The binder covers a patch of β-strands and adjoining loops on a bacterial acylphosphatase, a surface with both basic and acidic side chains. The binder is a nanobody, and each chain is numbered sequentially, without an antibody numbering scheme. All structures and binding outcomes here are computed predictions, and none comes from an assay.

Target sequence: MTKTVRVRVTGKVQGVGFRAWTAKEAKARRLSGWVRNRRDGTVEAILSGDGPMVDAMLDLLRHGPSGRGVDDVEAQEWTGAVPDGFLVTETA

Starting nanobody: QVQLQESGGGLVQAGGSLRLSCAASGNISGLKRRGWYRQAPGKEREFVAAISRRGGTNYADSVKGRFTISRDNAKNTVYLQMNSLKPEDTAVYYCASGLETYWGQGTQVTVSS

Predicted structure:
């Protein structure tokens, strides 16, 4: 089953390679979507793909690239557009 | 379903203080990050402050040192203490949660010089 979520990651998650790491791990799980910094200090993402792979990606995000610095991961169903492939997009 | 209700807005002279509240009700167990935004007439809505479930805070540069966000989890309420108010702080202030899916109706803050 395809699962599509919008995700917000809170913590010390900007300026530490979080977006690049997120894109790498999402591509490895064949997920579509994007990741970006937000001006409120968080990282936002869209993750779409096989349900178990999306769930695994959410668990991975709770640890981050270093295993520390993530305070919370919040996700909800997303019904909007999803690109082909996985992109790192502009800060918004 | 989540309902957010702001309160505490009003008219205040420059240099004054106000405390805004945002009470959440409904299916609130999944709410984690809570935030305040504001919109002045003719401008886009802008981020003001946010607080994570664990209490970490973030502020827009324009309000750092003057505004303080806090939360009372027992009351499901977040607060925005606004000190040293300036006329440019005049706006409708909104609270939001749930990845900005849920918004309050807004409360007007007017700062006169």
């Amino acid at each position: 089953m395809t699962k599509t979520v919008r995700v917000r990651v809170t913590g010390k998650v900007q300026g530490v390679g979080f977006r690049a790491w997120t894109a790498k791990e999402a591509k490895a799980r064949r997920l579509s979507g994007w990741v970006r910094n937000r001006r409120d200090g968080t990282v936002e993402a869209i993750l779409s793909g096989d349900g178990p792979m999306v769930d695994a990606m959410l668990d991975l995000l709770r640890h981050g690239p270093s295993g520390r610095g993530v305070d919370d991961v919040e996700a909800q169903e997303w019904t909007g557009a999803v690109p082909d492939g996985f992109l790192v997009t502009e800060t918004a | 379903q989540v309902q957010l209700q702001e309160s505490g807005g009003g008219l205040v002279q420059a240099g004054g203080s106000l405390r805004l509240s945002c009470a959440a009700s409904g299916n609130i167990s999944g709410l984690k990050r809570r935030g305040w935004y504001r919109q002045a007439p003719g401008k886009e809505r802008e981020f003001v402050a946010a607080i994570s479930r664990r209490g970490g805070t973030n502020y827009a540069d324009s309000v750092k040192g003057r505004f303080t966000i806090s939360r009372d989890n027992a009351k499901n309420t977040v607060y925005l203490q606004m000190n040293s108010l300036k006329p440019e702080d005049t706006a409708v202030y909104y609270c939001a949660s749930g990845l900005e899916t849920y918004w309050g109706q807004g409360t007007q803050v007017t700062v006169s010089s």

Each mutant is built on and compared with the baseline, the best design so far. Mutations are always in the binder.

## Mutant 1

Q: Leucine 31 (CDR1) has no steady contact, and Arg53 (CDR2) forms a salt bridge with target Asp72. Leu99 (CDR3) hydrogen-bonds through its backbone to target Arg6 and rests against Arg6, Arg8, Glu74, Ala75 and Gln76. What follows from leucine 31 to tyrosine, arginine 53 to lysine and leucine 99 to proline?

A: The combination is predicted to be strongly deleterious, so the baseline stands. No reliable binding pose emerges. Proline lacks a backbone NH and may disrupt the bond to Arg6, but no mutation can be blamed individually.

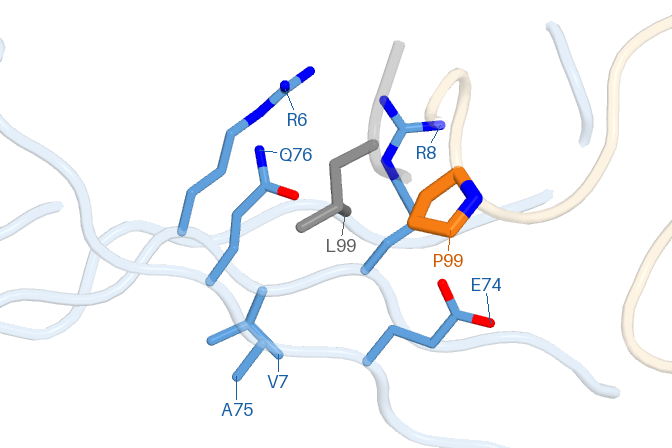
Leucine 99 to proline near target Arg6, Arg8 and Glu74, with the old side chain gray, the new one orange and target residues blue. In every panel, a dashed line is a polar contact in that particular model; only those that persist from model to model count as bonds in the text.

## Mutant 2

Q: Glu100 (CDR3) forms salt bridges with target Arg6 and Arg8, but also lies near the like-charged Asp40. How does glutamate 100 to glycine fare?

A: It is far inferior by the score and is dropped. The model cannot place the binder confidently. Pairing with two arginines probably outweighs any repulsion from Asp40.

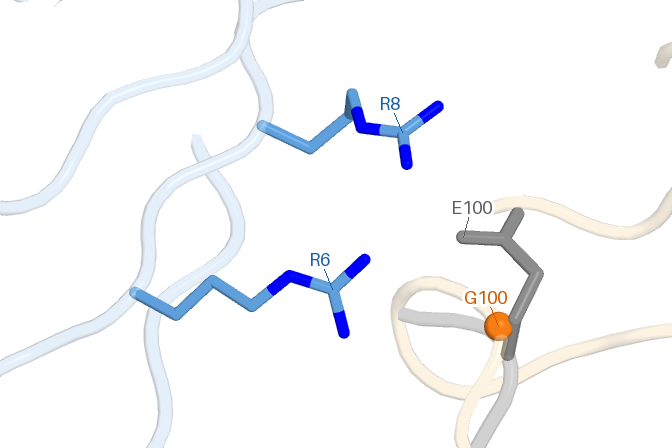
Glutamate 100 to glycine beside target Arg6 and Arg8.

## Mutant 3

Q: The backbone of Gly98 (CDR3) hydrogen-bonds to target Gln76, while Leu31 has no steady partner. What do leucine 31 to tyrosine and glycine 98 to proline do together?

A: The pair is predicted to be deleterious and is not kept. The pose is uncertain, and this mutant cannot separate the two effects.

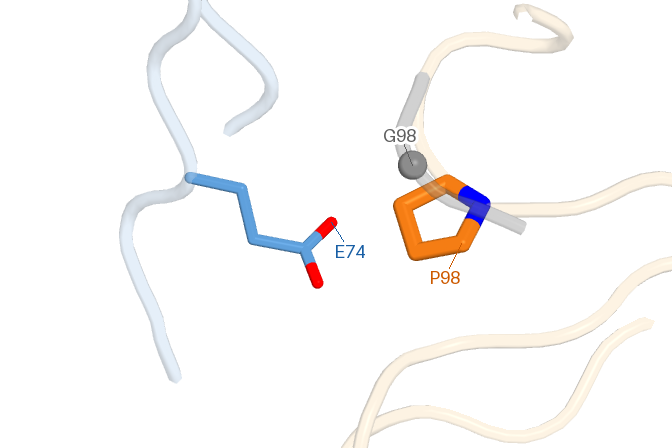
Glycine 98 to proline near target Glu74.

## Mutant 4

Q: What about glycine 98 to proline alone, at that same backbone contact with target Gln76?

A: By the score it is far inferior, and the baseline is unchanged. Again there is no dependable pose. Proline's ring restricts the backbone, probably preventing the shape that reaches Gln76.

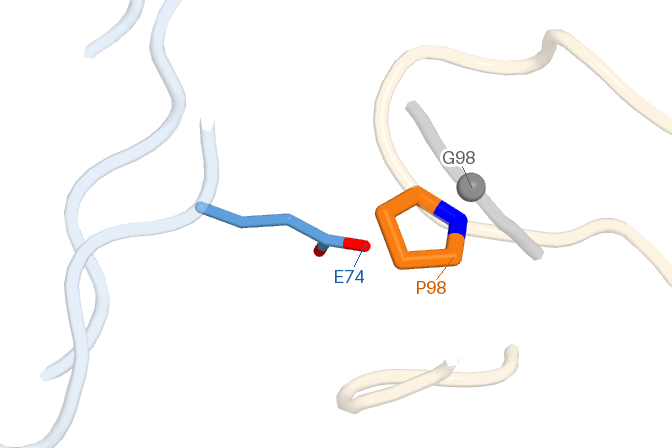
Glycine 98 to proline, overlaid on the baseline pose near target Glu74.

## Mutant 5

Q: Gly56 (CDR2) makes no lasting contact with the target. What is the effect of glycine 56 to arginine?

A: This mutation is predicted to be beneficial and enters the baseline. Arg56 lies against target Gly11 and forms a salt bridge with Asp71. The long, positive side chain seems to add more than is lost elsewhere, where binder Lys32 gives up a hydrogen bond to the backbone of target Val73.

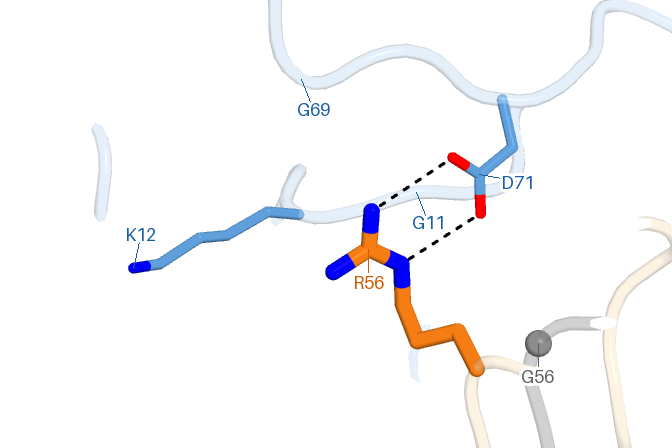
Glycine 56 to arginine near target Gly11, Lys12 and Asp71.

## Mutant 6

Q: Arg33 (CDR1) contacts target Asp40 and Thr42, forming a salt bridge with Asp40 while sitting near the positive Arg8. How does arginine 33 to glycine compare?

A: The mutant is inferior by the score and is set aside. Gly33 only grazes target Glu74, although binder Glu100 gains a salt bridge with target Arg38. The lost packing and Asp40 pairing probably matter more than relief from Arg8.

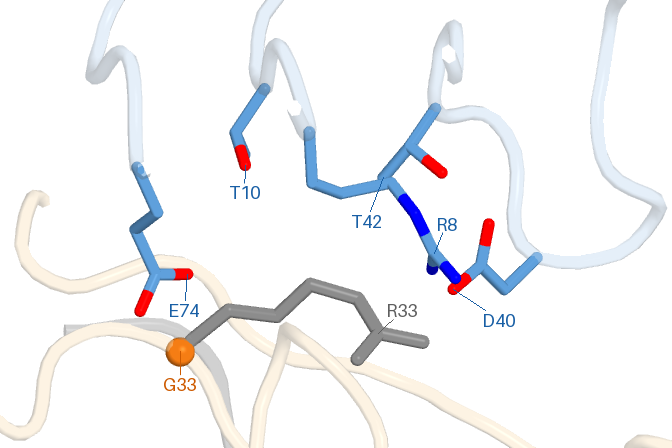
Arginine 33 to glycine among target Arg8, Asp40, Thr42 and Glu74.

## Mutant 7

Q: Arg56 touches target Gly11 and pairs with Asp71, and Glu100 pairs with target Arg6 and Arg8. What comes of arginine 56 to serine with glutamate 100 to glycine?

A: A strongly deleterious effect is predicted, and neither is adopted. No trustworthy pose is found. Glycine 100 had this effect alone, so little is learned about serine 56.

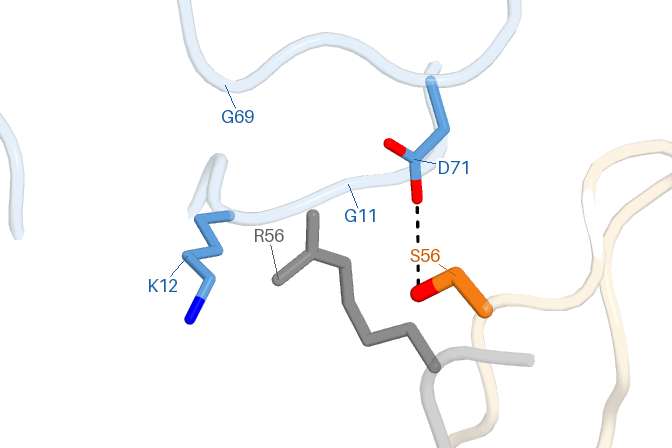
Arginine 56 to serine near target Gly11 and Asp71.

## Mutant 8

Q: Thr101 (CDR3) hydrogen-bonds to target Gln76. What does threonine 101 to asparagine do?

A: It is predicted to be neutral, leaving the baseline in place. Asn101 just brushes Gln76, and binder Leu99 loses contact with target Arg8. The hydrogen bond apparently contributes little.

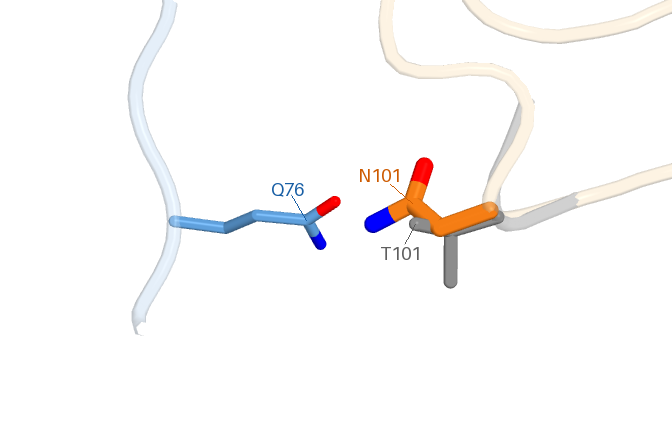
Threonine 101 to asparagine beside target Gln76.

## Mutant 9

Q: In CDR2, Ser52 hydrogen-bonds to target Asp71, and Asn58 rests on target Asp40. How do serine 52 to asparagine and asparagine 58 to histidine fare?

A: They are about level with the baseline by the score and are not retained. Asn52 touches and hydrogen-bonds to target Thr10 and Asp71. His58 bonds to the backbone of target Arg39 and contacts Asp40 and Gly41. The contacts do not explain the lack of gain.

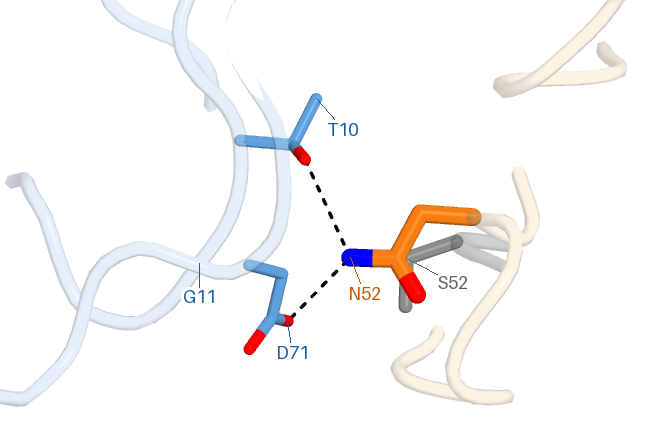
Serine 52 to asparagine near target Thr10 and Asp71.

## Mutant 10

Q: What happens with threonine 101 to aspartate, which puts a charge at the hydrogen bond to target Gln76?

A: The prediction is neutral, so threonine stays. Asp101 hardly reaches Gln76, binder Arg33 gains contact with target Thr10, and Leu99 loses target Arg8. Position 101 seems to tolerate small polar residues.

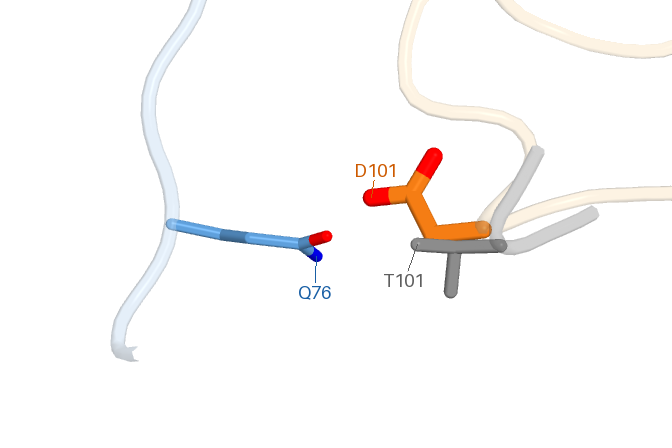
Threonine 101 to aspartate beside target Gln76.

## Mutant 11

Q: Arg53 packs and pairs with target Asp72, Leu99 lies across the target strands bearing Arg6 and Glu74, and Glu100 pairs with Arg6 and Arg8. What results from arginine 53 to lysine, leucine 99 to glutamine and glutamate 100 to glutamine?

A: This mutant is far inferior by the score and is discarded. Its placement is unresolved. Glutamine keeps glutamate's size without its charge, which may explain the result, though the other mutations could contribute.

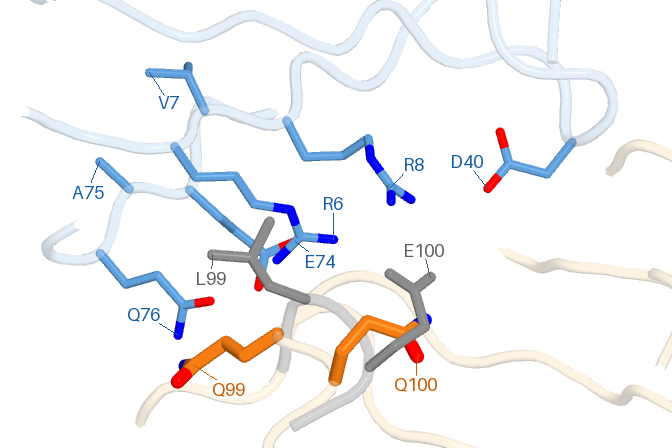
Leucine 99 and glutamate 100 to glutamine, overlaid on the baseline pose near target Arg6, Arg8 and Glu74.

## Mutant 12

Q: Ser52 hydrogen-bonds to target Asp71, and Leu99 covers target Arg6, Arg8 and Glu74 through Gln76. What do serine 52 to phenylalanine and leucine 99 to methionine do?

A: Together they are predicted to be beneficial, and both join the baseline. Phe52 trades the hydrogen bond for packing on target Thr10 and Thr42. Met99 keeps leucine's contacts except Ala75. Binder Asn58 gains a bond to the backbone of target Asp40, while Arg33 and Arg53 stop packing on Asp40 and Asp72, respectively. Added nonpolar contact may help, but neither mutation is isolated.

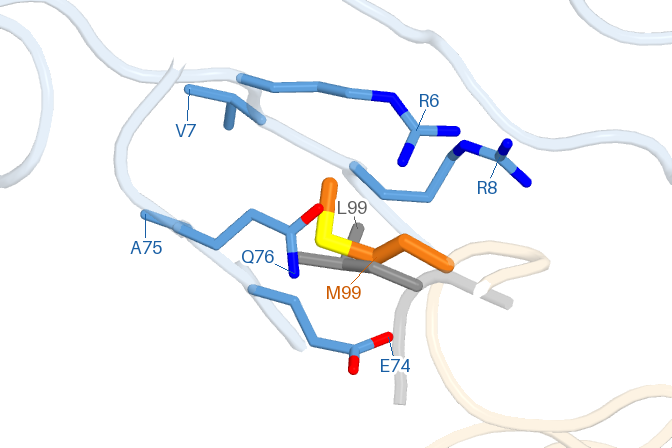
Leucine 99 to methionine near target Arg6, Arg8, Glu74 and Gln76.

## Mutant 13

Q: Asn58 now touches target Asp40 and hydrogen-bonds to its backbone. How does asparagine 58 to phenylalanine compare?

A: By the score it is inferior, so it is not kept. Phe58 lies on target Asp40 and Gly41 without the hydrogen bond. In this setting, the ring's packing probably does not replace that bond.

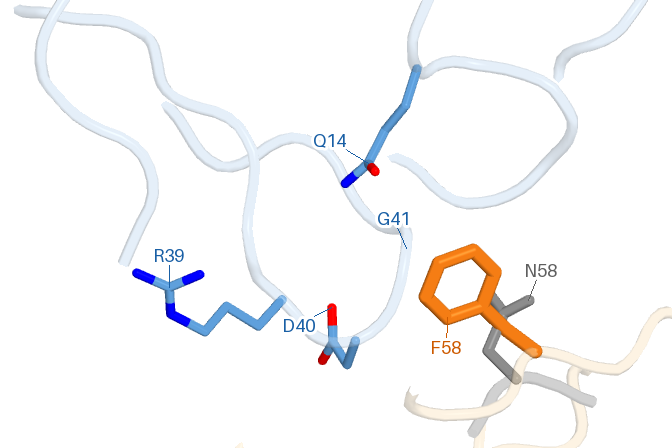
Asparagine 58 to phenylalanine near target Arg39, Asp40 and Gly41.

## Mutant 14

Q: Phe52 rests on target Thr10 and Thr42, Arg53 pairs with Asp72, and Asn58 bonds to Asp40. What follows from phenylalanine 52 to asparagine, arginine 53 to leucine and asparagine 58 to phenylalanine?

A: The mutant is superior by the score and becomes the baseline. Asn52 touches and hydrogen-bonds to target Thr10 and Asp71, Leu53 has no steady contact, and Phe58 sits on target Gly11 and Gly41. Binder Arg33 and Met99 gain target Thr42 and Ala75, respectively, while framework Phe47 loses target Arg39. A smaller residue at 52 may let the ring at 58 reach Gly11, but credit belongs to the combination.

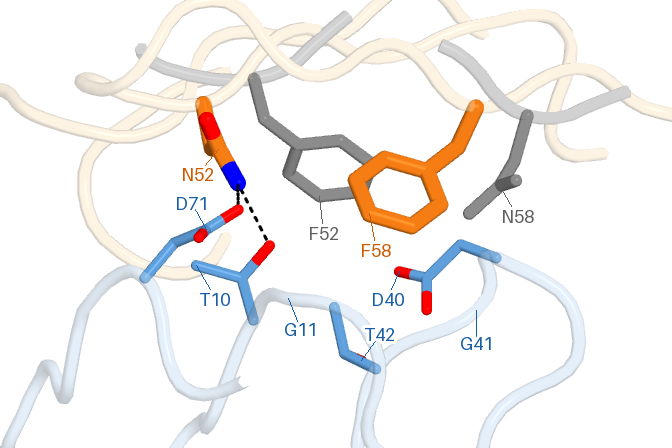
Phenylalanine 52 to asparagine and asparagine 58 to phenylalanine near target Thr10, Gly11, Gly41 and Asp71.

## Mutant 15

Q: Lys32 (CDR1) contacts target Asp72 and Glu74, with a salt bridge to Asp72, and Glu100 pairs with target Arg6 and Arg8. What about lysine 32 to asparagine with glutamate 100 to tryptophan?

A: The pair is predicted to be strongly deleterious and is dropped. No convincing pose remains. Both mutations remove salt bridges, and losing Glu100 could suffice.

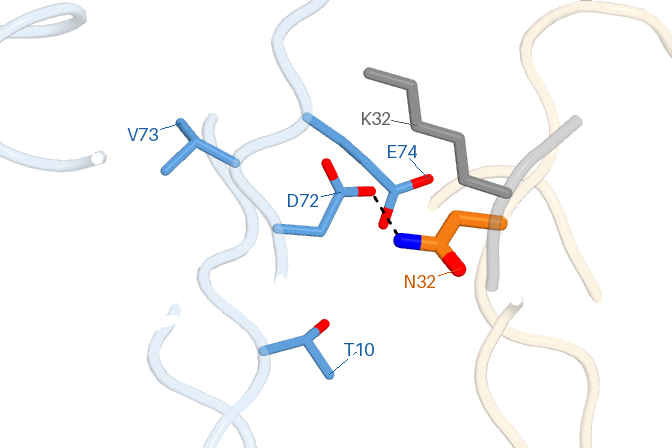
Lysine 32 to asparagine near target Asp72 and Glu74.

## Mutant 16

Q: Phe58 covers target Gly11 and Gly41, Met99 spans target Arg6 through Arg8 and Glu74 through Gln76, and Glu100 pairs with both arginines. How do phenylalanine 58 to tyrosine, methionine 99 to aspartate and glutamate 100 to tyrosine fare?

A: Far inferior by the score, they leave the baseline unchanged. The model finds no firm pose. An acid at 99, near target Glu74, apparently cannot replace the one at 100, though the three effects are entangled.

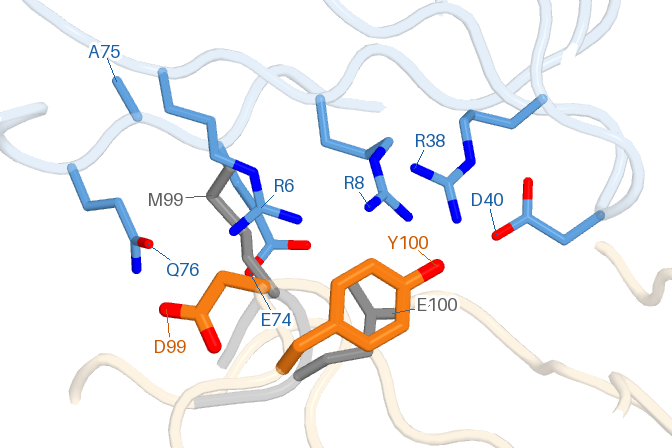
Methionine 99 to aspartate and glutamate 100 to tyrosine, overlaid on the baseline pose near target Arg6, Arg8 and Glu74.

## Mutant 17

Q: Arg33 pairs with target Asp40 and touches Thr42, while Phe58 rests on Gly11 and Gly41. What do arginine 33 to asparagine and phenylalanine 58 to tyrosine do?

A: They are predicted to be deleterious and are not adopted. Asn33 touches only target Thr10. Tyr58 hydrogen-bonds to the backbone of target Gly11 and contacts Asp40 and Gly41, and binder Phe47 regains target Arg39. Losing the Asp40 salt bridge is a plausible cause, as with glycine 33, but tyrosine may contribute.

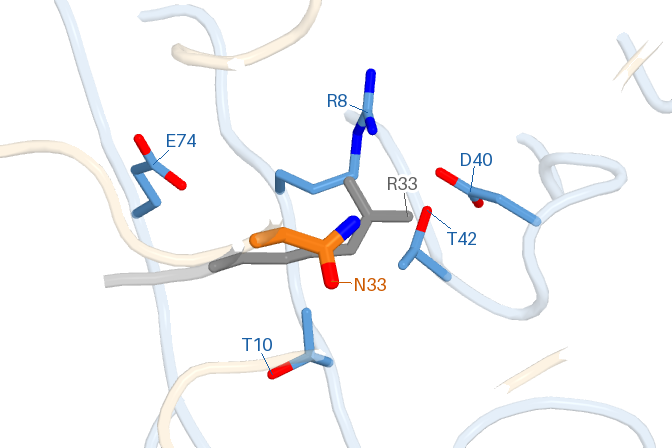
Arginine 33 to asparagine among target Thr10, Asp40 and Thr42.

## The final design

Mutant 14 is the best overall, far superior to the start by the score, with a confidently predicted interface. It differs from the start at Asn52, Leu53, Arg56, Phe58 and Met99.

Final nanobody: QVQLQESGGGLVQAGGSLRLSCAASGNISGLKRRGWYRQAPGKEREFVAAINLRGRTFYADSVKGRFTISRDNAKNTVYLQMNSLKPEDTAVYYCASGMETYWGQGTQVTVSS

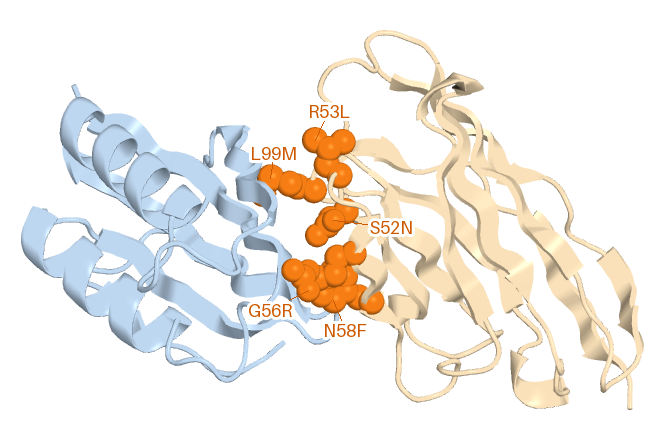
The final complex, with the target pale blue, the binder pale orange and side chains that differ from the start as orange spheres.

## What the target wants

The predictions favor complementary charges: binder Glu100 against target Arg6 and Arg8, Arg33 against Asp40, and Arg56 against Asp71. Each is supported by a single mutation. Binder Lys32 also pairs with target Asp72, but is never tested alone, whereas the salt bridge from position 53 appears dispensable in the final combination.

In CDR3, they favor glycine at 98 and a nonpolar methionine or leucine at 99, with backbone bonds to target Gln76 and Arg6. Position 101 accepts threonine, asparagine or aspartate. In CDR2, they favor polar Asn52 beside target Thr10 and Asp71 and aromatic Phe58 over Gly11 and Gly41, taken together with Leu53.

The changes to avoid, by these predictions, are removing the acid at 100, shortening Arg33 to an uncharged residue, and placing proline at 98. Proline or polar residues at 99 are suspect too, though they appear only alongside other mutations.